Q: How does an antibody grip a site where an exposed tryptophan and other nonpolar side chains lie among charged ones? The target is rice chloroplast thioredoxin M5: CSNVVDEVVVADEKNWDSMVLGSEAPVLVEFWAPWCGPCRMIAPVIDELAKEYVGKIKCCKVNTDDSPNIATNYGIRSIPTVLMFKNGEKKESVIGAVPKTTLATIIDKYVSS

The starting antibody Fv is: VH: QVQLQESGPGLVKPSETLSLTCTVSGFSYKKYSDHWVRQAPGKGLEWLGVIMSSGFTMYNTPFTSRLTISVDTSKNQFSLKLSSVTAADTAVYYCARGKDVLMEHWGQGTLVTVSS VL: EIVLTQSPDFQSVTPKEKVTITCRASQSVFDDLHWYQQKPDQSPKLLIKHATELQSGIPSRFSGSGSGTDFTLTINSLEAEDAATYYCQQDFFPPFTFGQGTKLEIK

Predicted structure:
């Protein structure tokens, strides 16, 4: 199967259900916007995690300027915010530009089980 | 050029809802932010919150349960509702708009007094 | 929350002199730091955006410098109409915050 991805993919209102909620792998989702300074800092961290956890998780990003309804539905009140999904359910929420190790610890909870 | 004007009641009773409207003219950017900022008499500026042109909102932490910022794009207006007010909410309220999250253009301000 | 601390709180100055006001952030805000002027009974007016960019219509005697945590507003030749309170403000990370203000008065 060639649907294993080592890059962060764009999730939007058109593909949210299939890309995130319907994913067999756990999904790490970053909420961001172009005007957000800390979002620029966390973006390379998310890129690194996508590569390090290839085959184990899917990494997505949602541009809140383009997809505000997704942000509203999940109560996103600040960016960046990172959510972890498994089996179509939100499992974790992390607000702010956190260290890579913080995100890795969260990811590790969901990849082995 | 770009003009912002606050409007609404200047006197509000404690426990009631403070409601203000800002009317904007002359602004042309598609990606912008609409902010409310207040200043208690003799005090500094306090950012209350913002609604982005996309509809995304962010509120200052003490106000998350009481504050609603909304837009009416057909009238070029955005609004503030602050519920359950006390004397501590007495301030001059400013609206502001700018490109992205910048507060480039400000209204003249309107004093709102909370008095029993 | 990112705290902005301005120095001094108050300064009495003579016209034609150079004035500097500093703003220190509790963590890096990169260049997402802006300066406002507020004259008595008026709304704030944006002077400097993104630490160093002069806003359109602002006299060239105003300038900004700095990045990260330490920022400076400079008025190179003070004029009487510059008597006002000056605020720094960050929009790097919510909640967006203002410094406590620096009041300039003319001797």
């Amino acid at each position: 199967c060639s649907n294993v991805v080592d890059e962060v993919v764009v999730a939007d209102e058109k593909n949210w259900d299939s890309m995130v909620l319907g994913s067999e792998a756990p999904v790490l989702v970053e909420f961001w916007a172009p005007w957000c300074g800390p979002c620029r800092m966390i973006a390379p961290v998310i890129d690194e995690l996508a590569k390090e956890y290839v085959g184990k998780i899917k990494c997505c990003k949602v541009n809140t300027d383009d997809s505000p309804n997704i942000a509203t539905n999940y109560g996103i009140r600040s960016i960046p915010t990172v959510l972890m999904f498994k089996n179509g359910e939100k499992k974790e929420s992390v607000i702010g530009a956190v260290p890579k190790t913080t995100l890795a610890t969260i990811i590790d909870k969901y990849v082995s089980s | 050029q770009v003009q912002l004007q606050e409007s609404g009641p200047g006197l509000v009773k404690p426990s009631e809802t403070l409601s203000l409207t800002c009317t904007v003219s002359g602004f042309s950017y598609k990606k912008y932010s609409d902010h409310w900022v207040r200043q208690a008499p003799g005090k500094g500026l306090e950012w209350l919150g913002v609604i982005m042109s996309s509809g995304f909102t962010m509120y200052n932490t003490p106000f998350t349960s009481r504050l609603t910022i909304s837009v009416d794009t057909s009238k070029n207006q955005f609004s503030l509702k602050l519920s359950s007010v006390t004397a501590a909410d007495t301030a001059v309220y400013y609206c502001a708009r700018g490109k992205d999250v910048l507060m480039e253009h400000w209204g003249q301000g309107t004093l709102v007094t909370v008095s029993s | 929350e990112i705290v902005l601390t301005q120095s001094p709180d108050f300064q009495s100055v003579t016209p034609k002199e150079k004035v500097t006001i500093t703003c220190r952030a509790s963590q890096s805000v990169f260049d997402d730091l802006h300066w406002y002027q507020q004259k008595p009974d008026q709304s704030p007016k944006l002077l400097i955006k993104h630490a160093t960019e002069l806003q359109s219509g602002i006299p060239s005697r105003f300038s900004g410098s700095g990045s990260g945590t330490d920022f400076t507003l400079t008025i190179n030749s003070l004029e009487a109409e510059d008597a006002a309170t000056y605020y720094c403000q960050q929009d790097f990370f919510p909640p967006f915050t203002f410094g406590q203000g620096t009041k300039l008065e003319i001797k």

A: A structure prediction model's assessment of the interface supplies each mutation's effect, so structures and outcomes alike are computed, not measured. Numbering is sequential along each chain; H: and L: mark the heavy and light chains, and target residues have no prefix.

Initially, H:Met52, H:Phe56, H:Met58, H:Asp100 and H:Val101 surround Trp35. H:Phe56 also reaches Ala71, Ile76 and Ile79, while light-chain phenylalanines cover the helix bearing Gly37, Pro38 and Met41.

Q: What happens with arginine in place of H:Met52 and glutamate in place of H:Met58?

A: The candidate ranks lower than the start, our incumbent. Both CDR-H2 methionines lie against Trp35, and the charged pair yields no reliable pose. Losing nonpolar cover may matter, but the two effects are inseparable.

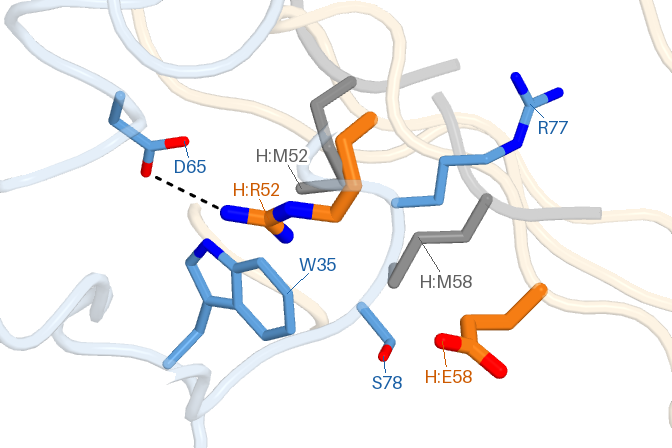
Arginine in place of H:Met52 and glutamate in place of H:Met58 near Trp35 and Asp65, with old side chains gray, new ones orange and target residues blue. Only one of the repeated predictions is pictured each time, with dashes for its possible hydrogen bonds; the description keeps to bonds found in a majority of the models.

Q: And tyrosine in place of both H:Phe56 and H:Thr57, with tryptophan in place of H:Met58?

A: It ranks lower. The original stretch covers Trp35 and grazes Arg77. Bulkier rings might crowd it, though their placement is uncertain.

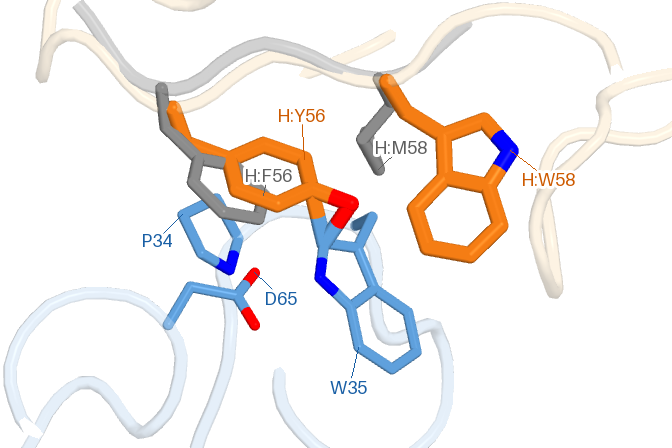
Tyrosine in place of H:Phe56 and tryptophan in place of H:Met58 near Trp35, with the old binder overlaid on the new pose.

Q: What about glutamine in place of H:Met52 alone?

A: That ranks lower, with no dependable pose. A neutral amide presumably offers Trp35 a poorer surface than methionine, without supplying a charge that could compensate.

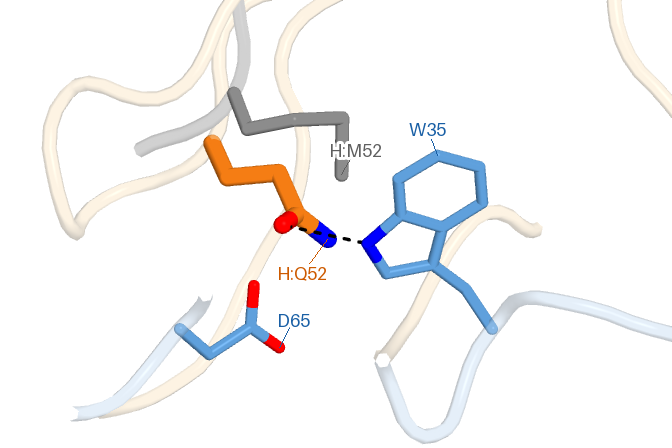
Glutamine in place of H:Met52, with Trp35 and Asp65.

Q: Leucine in place of H:Met52, tyrosine in place of H:Phe56 and threonine in place of L:Phe92?

A: This trio ranks lower. It alters the packing on Trp35 and removes the ring covering Gly37, Pro38 and Met41. The new contacts are unresolved.

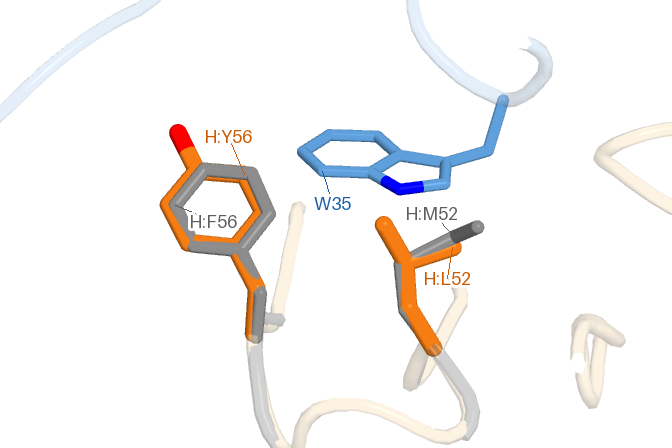
Leucine in place of H:Met52 and tyrosine in place of H:Phe56 near Trp35, with the old binder overlaid.

Q: How does tyrosine in place of H:Ser54 fare with glutamine in place of H:Phe56?

A: Lower than the incumbent. A small residue beside Asp65 becomes bulky, and the ring spanning the nonpolar patch disappears. Either could explain why the model cannot settle on a pose.

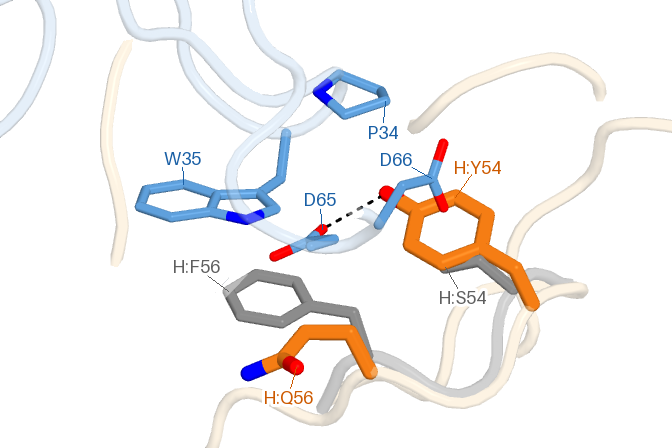
Tyrosine in place of H:Ser54 and glutamine in place of H:Phe56 near Trp35 and Asp65, with the old binder overlaid.

Q: Tyrosine in place of both H:Met58 and L:Phe92, plus serine in place of L:Pro94?

A: The ranking falls, and the docking is uncertain. The old residues respectively meet Trp35, cover the helix and brush Ser78 and Ile79. A rigid ring may fit H:58 poorly, but nothing isolates it.

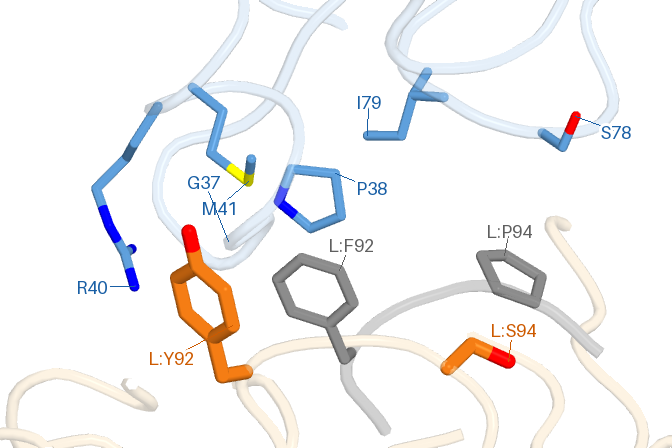
Tyrosine in place of L:Phe92 and serine in place of L:Pro94, with Pro38, Met41 and Ile79.

Q: What of threonine in place of H:Phe56 and asparagine in place of L:Phe93?

A: Together they rank lower, without a trustworthy pose. One lost ring lies against Trp35 and the isoleucines, the other against Pro38 and Gly96. Threonine is plausibly too short to span the first patch.

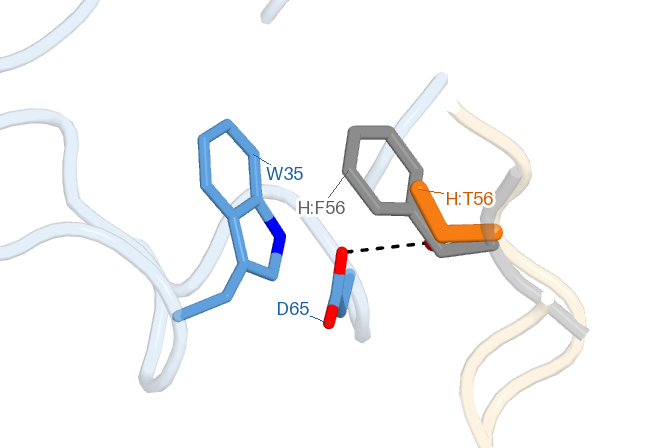
Threonine in place of H:Phe56 near Trp35 and Asp65, with the old binder overlaid.

Q: Arginine in place of H:Ser54 and histidine in place of L:Phe92?

A: This candidate ranks lower. Serine's contact with Asp65 makes a positive charge look attractive, yet no convincing pose supports a salt bridge. Histidine also makes the ring over Pro38 more polar.

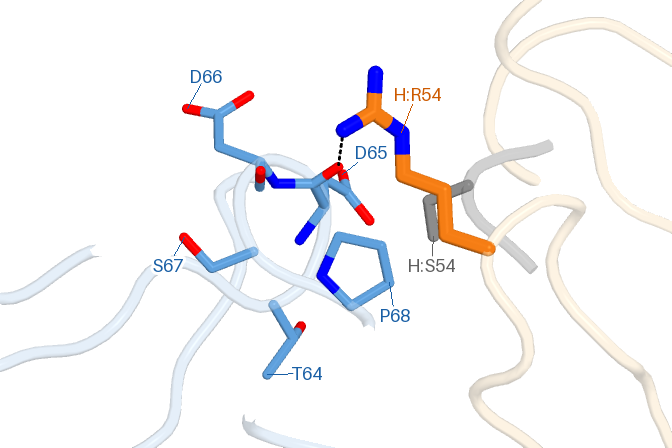
Arginine in place of H:Ser54, with Asp65, Asp66 and Pro68.

Q: And proline in place of H:Leu102 with aspartate in place of L:Phe93?

A: The pair ranks lower, its placement unclear. L:Phe93 touches Pro38 and Gly96, whereas H:Leu102 has no consistent target contact. Proline could act indirectly by reshaping CDR-H3.

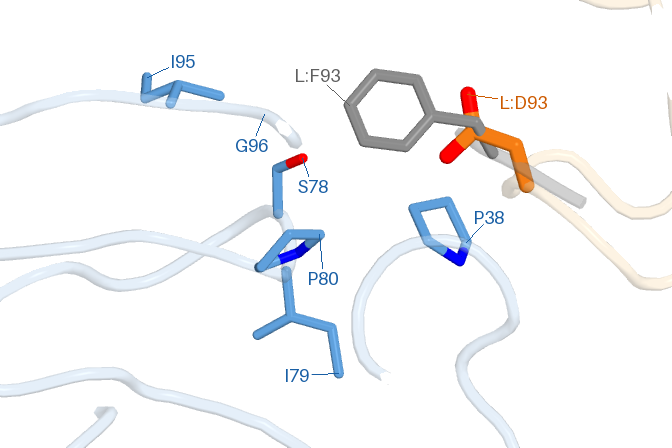
Aspartate in place of L:Phe93, with Pro38 and Gly96.

Q: Aspartate in place of H:Thr57, glutamate in place of H:Met58 and leucine in place of H:Asp100?

A: These rank lower. Two neighbors of Trp35 change together, and although the new acids might seem to suit nearby Arg77, no reliable arrangement emerges.

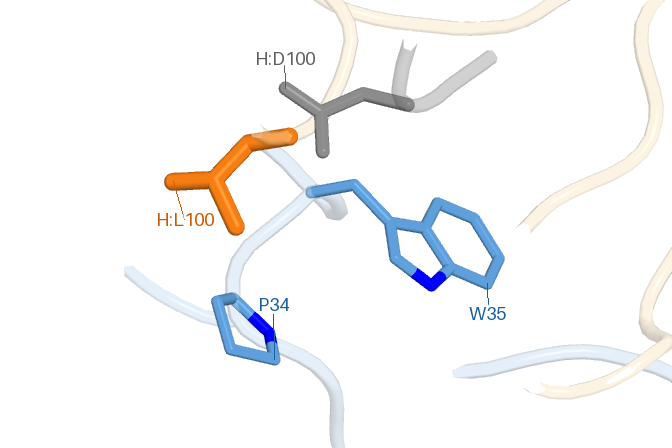
Leucine in place of H:Asp100, with Pro34 and Trp35.

Q: What about arginine in place of H:Met52, serine in place of L:Asp91 and tyrosine in place of L:Phe96?

A: This ranks higher, and all three enter the incumbent. Arginine keeps methionine's packing on Trp35 and adds a salt bridge to Asp65, apparently suiting the site with its hydrocarbon stem and charged tip. H:Ser54 gains contact with Pro68, L:Tyr96 now grazes Trp35, and L:91 stays off the target. Since the same arginine ranks lower alongside H:Glu58, its companions evidently matter.

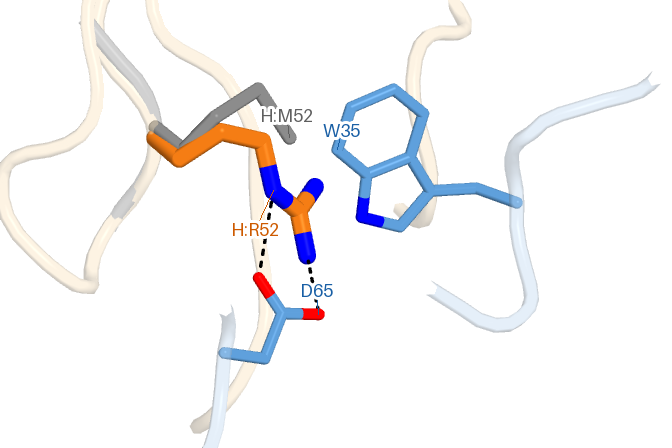
Arginine in place of H:Met52, with Trp35 and Asp65.

Q: Isoleucine in place of H:Val101 and leucine in place of L:Phe92?

A: They rank about level, so the incumbent stays. Isoleucine still meets Trp35, while leucine keeps Pro38 but gives up Gly37 and Met41. Changes elsewhere may offset each other: H:Met58 gains Arg77, for example, while H:Phe56 leaves Trp35 and H:Lys31 loses a salt bridge to Asp66.

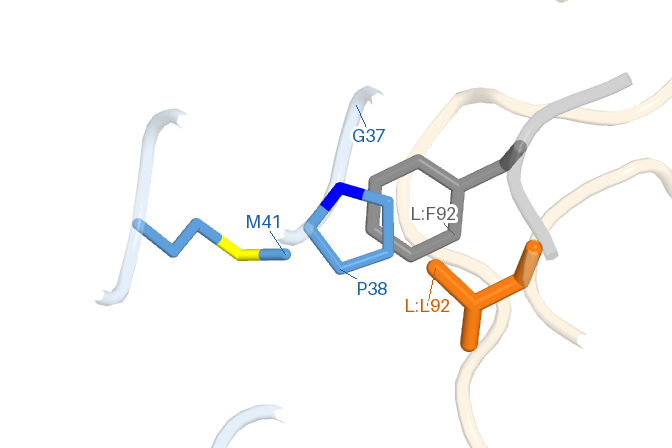
Leucine in place of L:Phe92, with Gly37, Pro38 and Met41.

Q: Tryptophan in place of H:Asp100 and tyrosine in place of L:Phe92?

A: The ranking hardly moves, and neither is kept. Tryptophan rests on Pro34 and Trp35, where aspartate now only skims Trp35. Tyrosine retains Gly37 and Pro38 but loses Met41, perhaps cancelling any benefit.

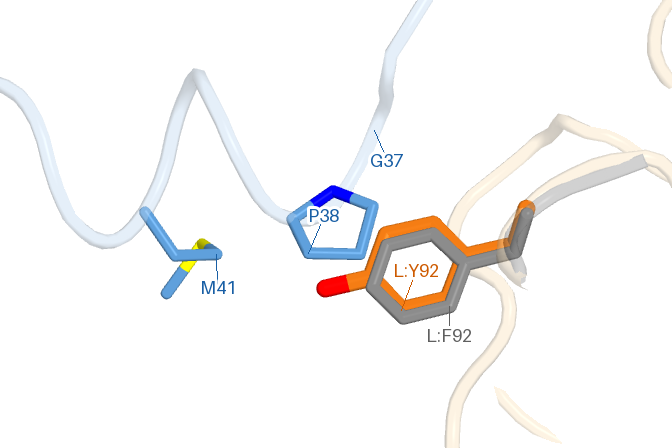
Tyrosine in place of L:Phe92, with Gly37, Pro38 and Met41.

Q: How about leucine in place of L:Phe30 and aspartate in place of L:Phe93?

A: The candidate ranks higher and becomes the incumbent. Leucine still touches Met41 and aspartate still touches Pro38, so contacts do not explain the gain. It does cast suspicion on H:Pro102 in the earlier pairing with this aspartate, although the background differs.

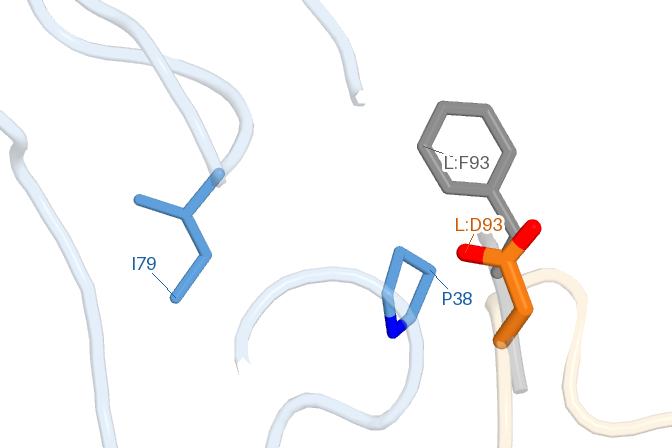
Aspartate in place of L:Phe93, with Pro38 and Ile79.

Q: Glycine in place of L:Leu30 and serine in place of L:Pro94?

A: They rank higher, and both carry forward. Glycine gives up the Met41 contact, and L:94 has no lasting contact before or after. Greater loop freedom might help, but the contacts offer no explanation.

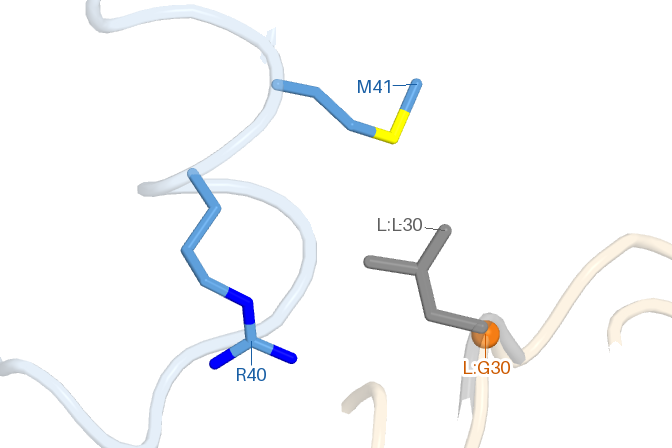
Glycine in place of L:Leu30, with Arg40 and Met41.

Q: Isoleucine in place of H:Arg52, with lysine in place of both H:Thr57 and L:Tyr96?

A: That ranks far lower. Isoleucine preserves packing on Trp35 but cannot form the Asp65 salt bridge, and the lysines lose faint contacts with Arg77 and Trp35. H:Ser54 also leaves Asp65, and H:Phe56 leaves Ile76. This loosening of CDR-H2 probably outweighs a new salt bridge between L:Asp31 and Arg40.

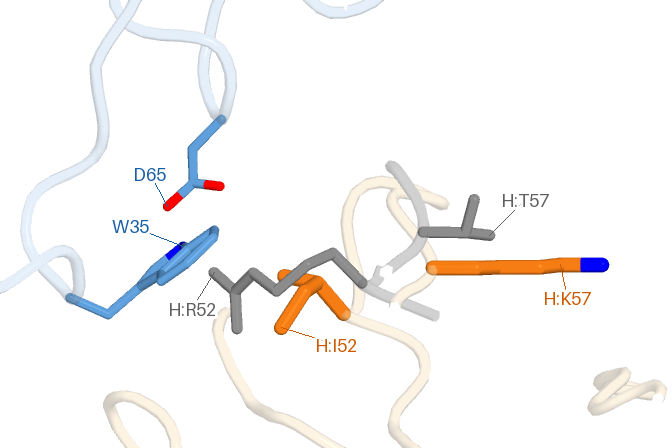
Isoleucine in place of H:Arg52 and lysine in place of H:Thr57, with Trp35 and Asp65.

Q: Tryptophan in place of both H:Met58 and L:Asp93?

A: Far lower than the incumbent. The old residues sit against Trp35 and Pro38 respectively, and the new complex has no credible pose. Either indole may be too bulky.

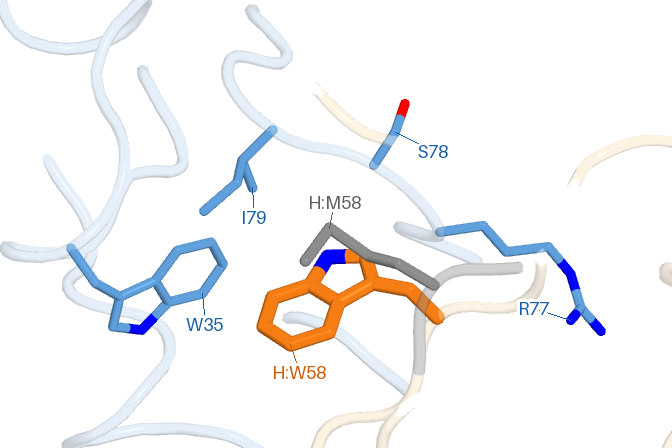
Tryptophan in place of H:Met58, with Trp35, Arg77 and Ile79.

Q: And aspartate in place of H:Lys99?

A: It ranks higher and is kept. Neither side chain steadily touches the target from this CDR-H3 position, but H:Ser54 gains a hydrogen bond to Asp65. The charge reversal presumably acts indirectly, through electrostatics or loop shape.

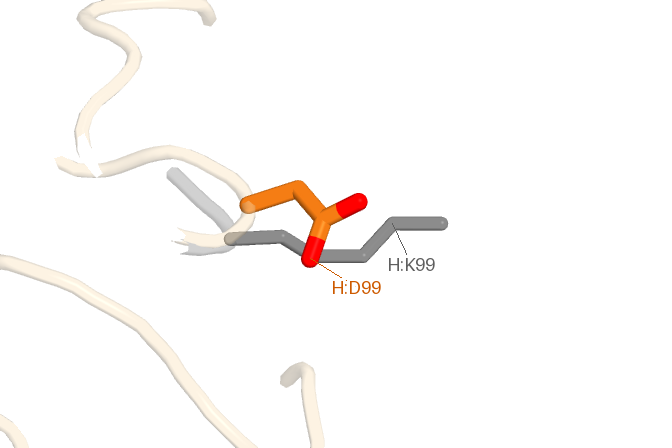
Aspartate in place of H:Lys99, with no target residue close enough to draw.

Q: Which design ranks highest overall?

A: The one carrying H:Arg52, H:Asp99, L:Gly30, L:Ser91, L:Asp93, L:Ser94 and L:Tyr96. It ranks far higher than the start, with moderate confidence in its predicted interface: VH: QVQLQESGPGLVKPSETLSLTCTVSGFSYKKYSDHWVRQAPGKGLEWLGVIRSSGFTMYNTPFTSRLTISVDTSKNQFSLKLSSVTAADTAVYYCARGDDVLMEHWGQGTLVTVSS VL: EIVLTQSPDFQSVTPKEKVTITCRASQSVGDDLHWYQQKPDQSPKLLIKHATELQSGIPSRFSGSGSGTDFTLTINSLEAEDAATYYCQQSFDSPYTFGQGTKLEIK

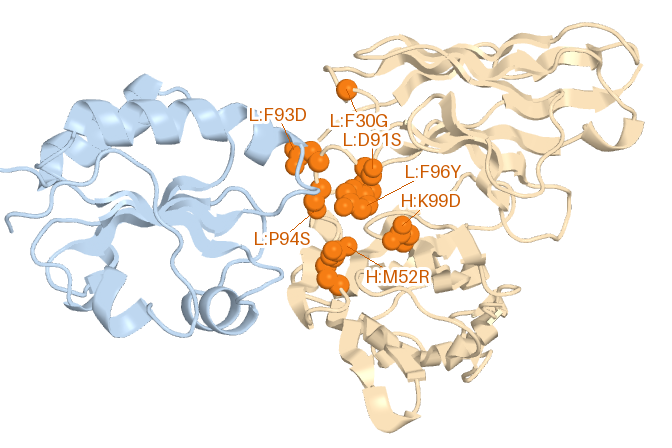
The final complex, with the target pale blue, the binder pale orange and side chains differing from the start as orange spheres.

Q: So what does this target want from a binder?

A: The predictions favor nonpolar cover for Trp35 with polar partners for Asp65. H:Arg52 serves both, and small H:Ser54 hydrogen-bonds to Asp65. Flexible H:Met58 and aliphatic H:Val101 flank Trp35, while aromatic H:Phe56 extends from it to Thr64, Ala71, Ile76 and Ile79.

At the helix, L:Phe92 covers Gly37, Pro38 and Met41 and makes a backbone-to-backbone hydrogen bond with Gly37, though leucine or tyrosine appears tolerable there. Acidic L:Asp32 pairs with Arg40, and L:Asp93 rests on Pro38. Neither L:30 nor L:93 needs a ring.

The predictions disfavor candidates that replace H:Phe56, enlarge H:Ser54, put an acid or aromatic ring at H:58, or surrender the Asp65 salt bridge, though each of these cautions rests on mutations made in combination.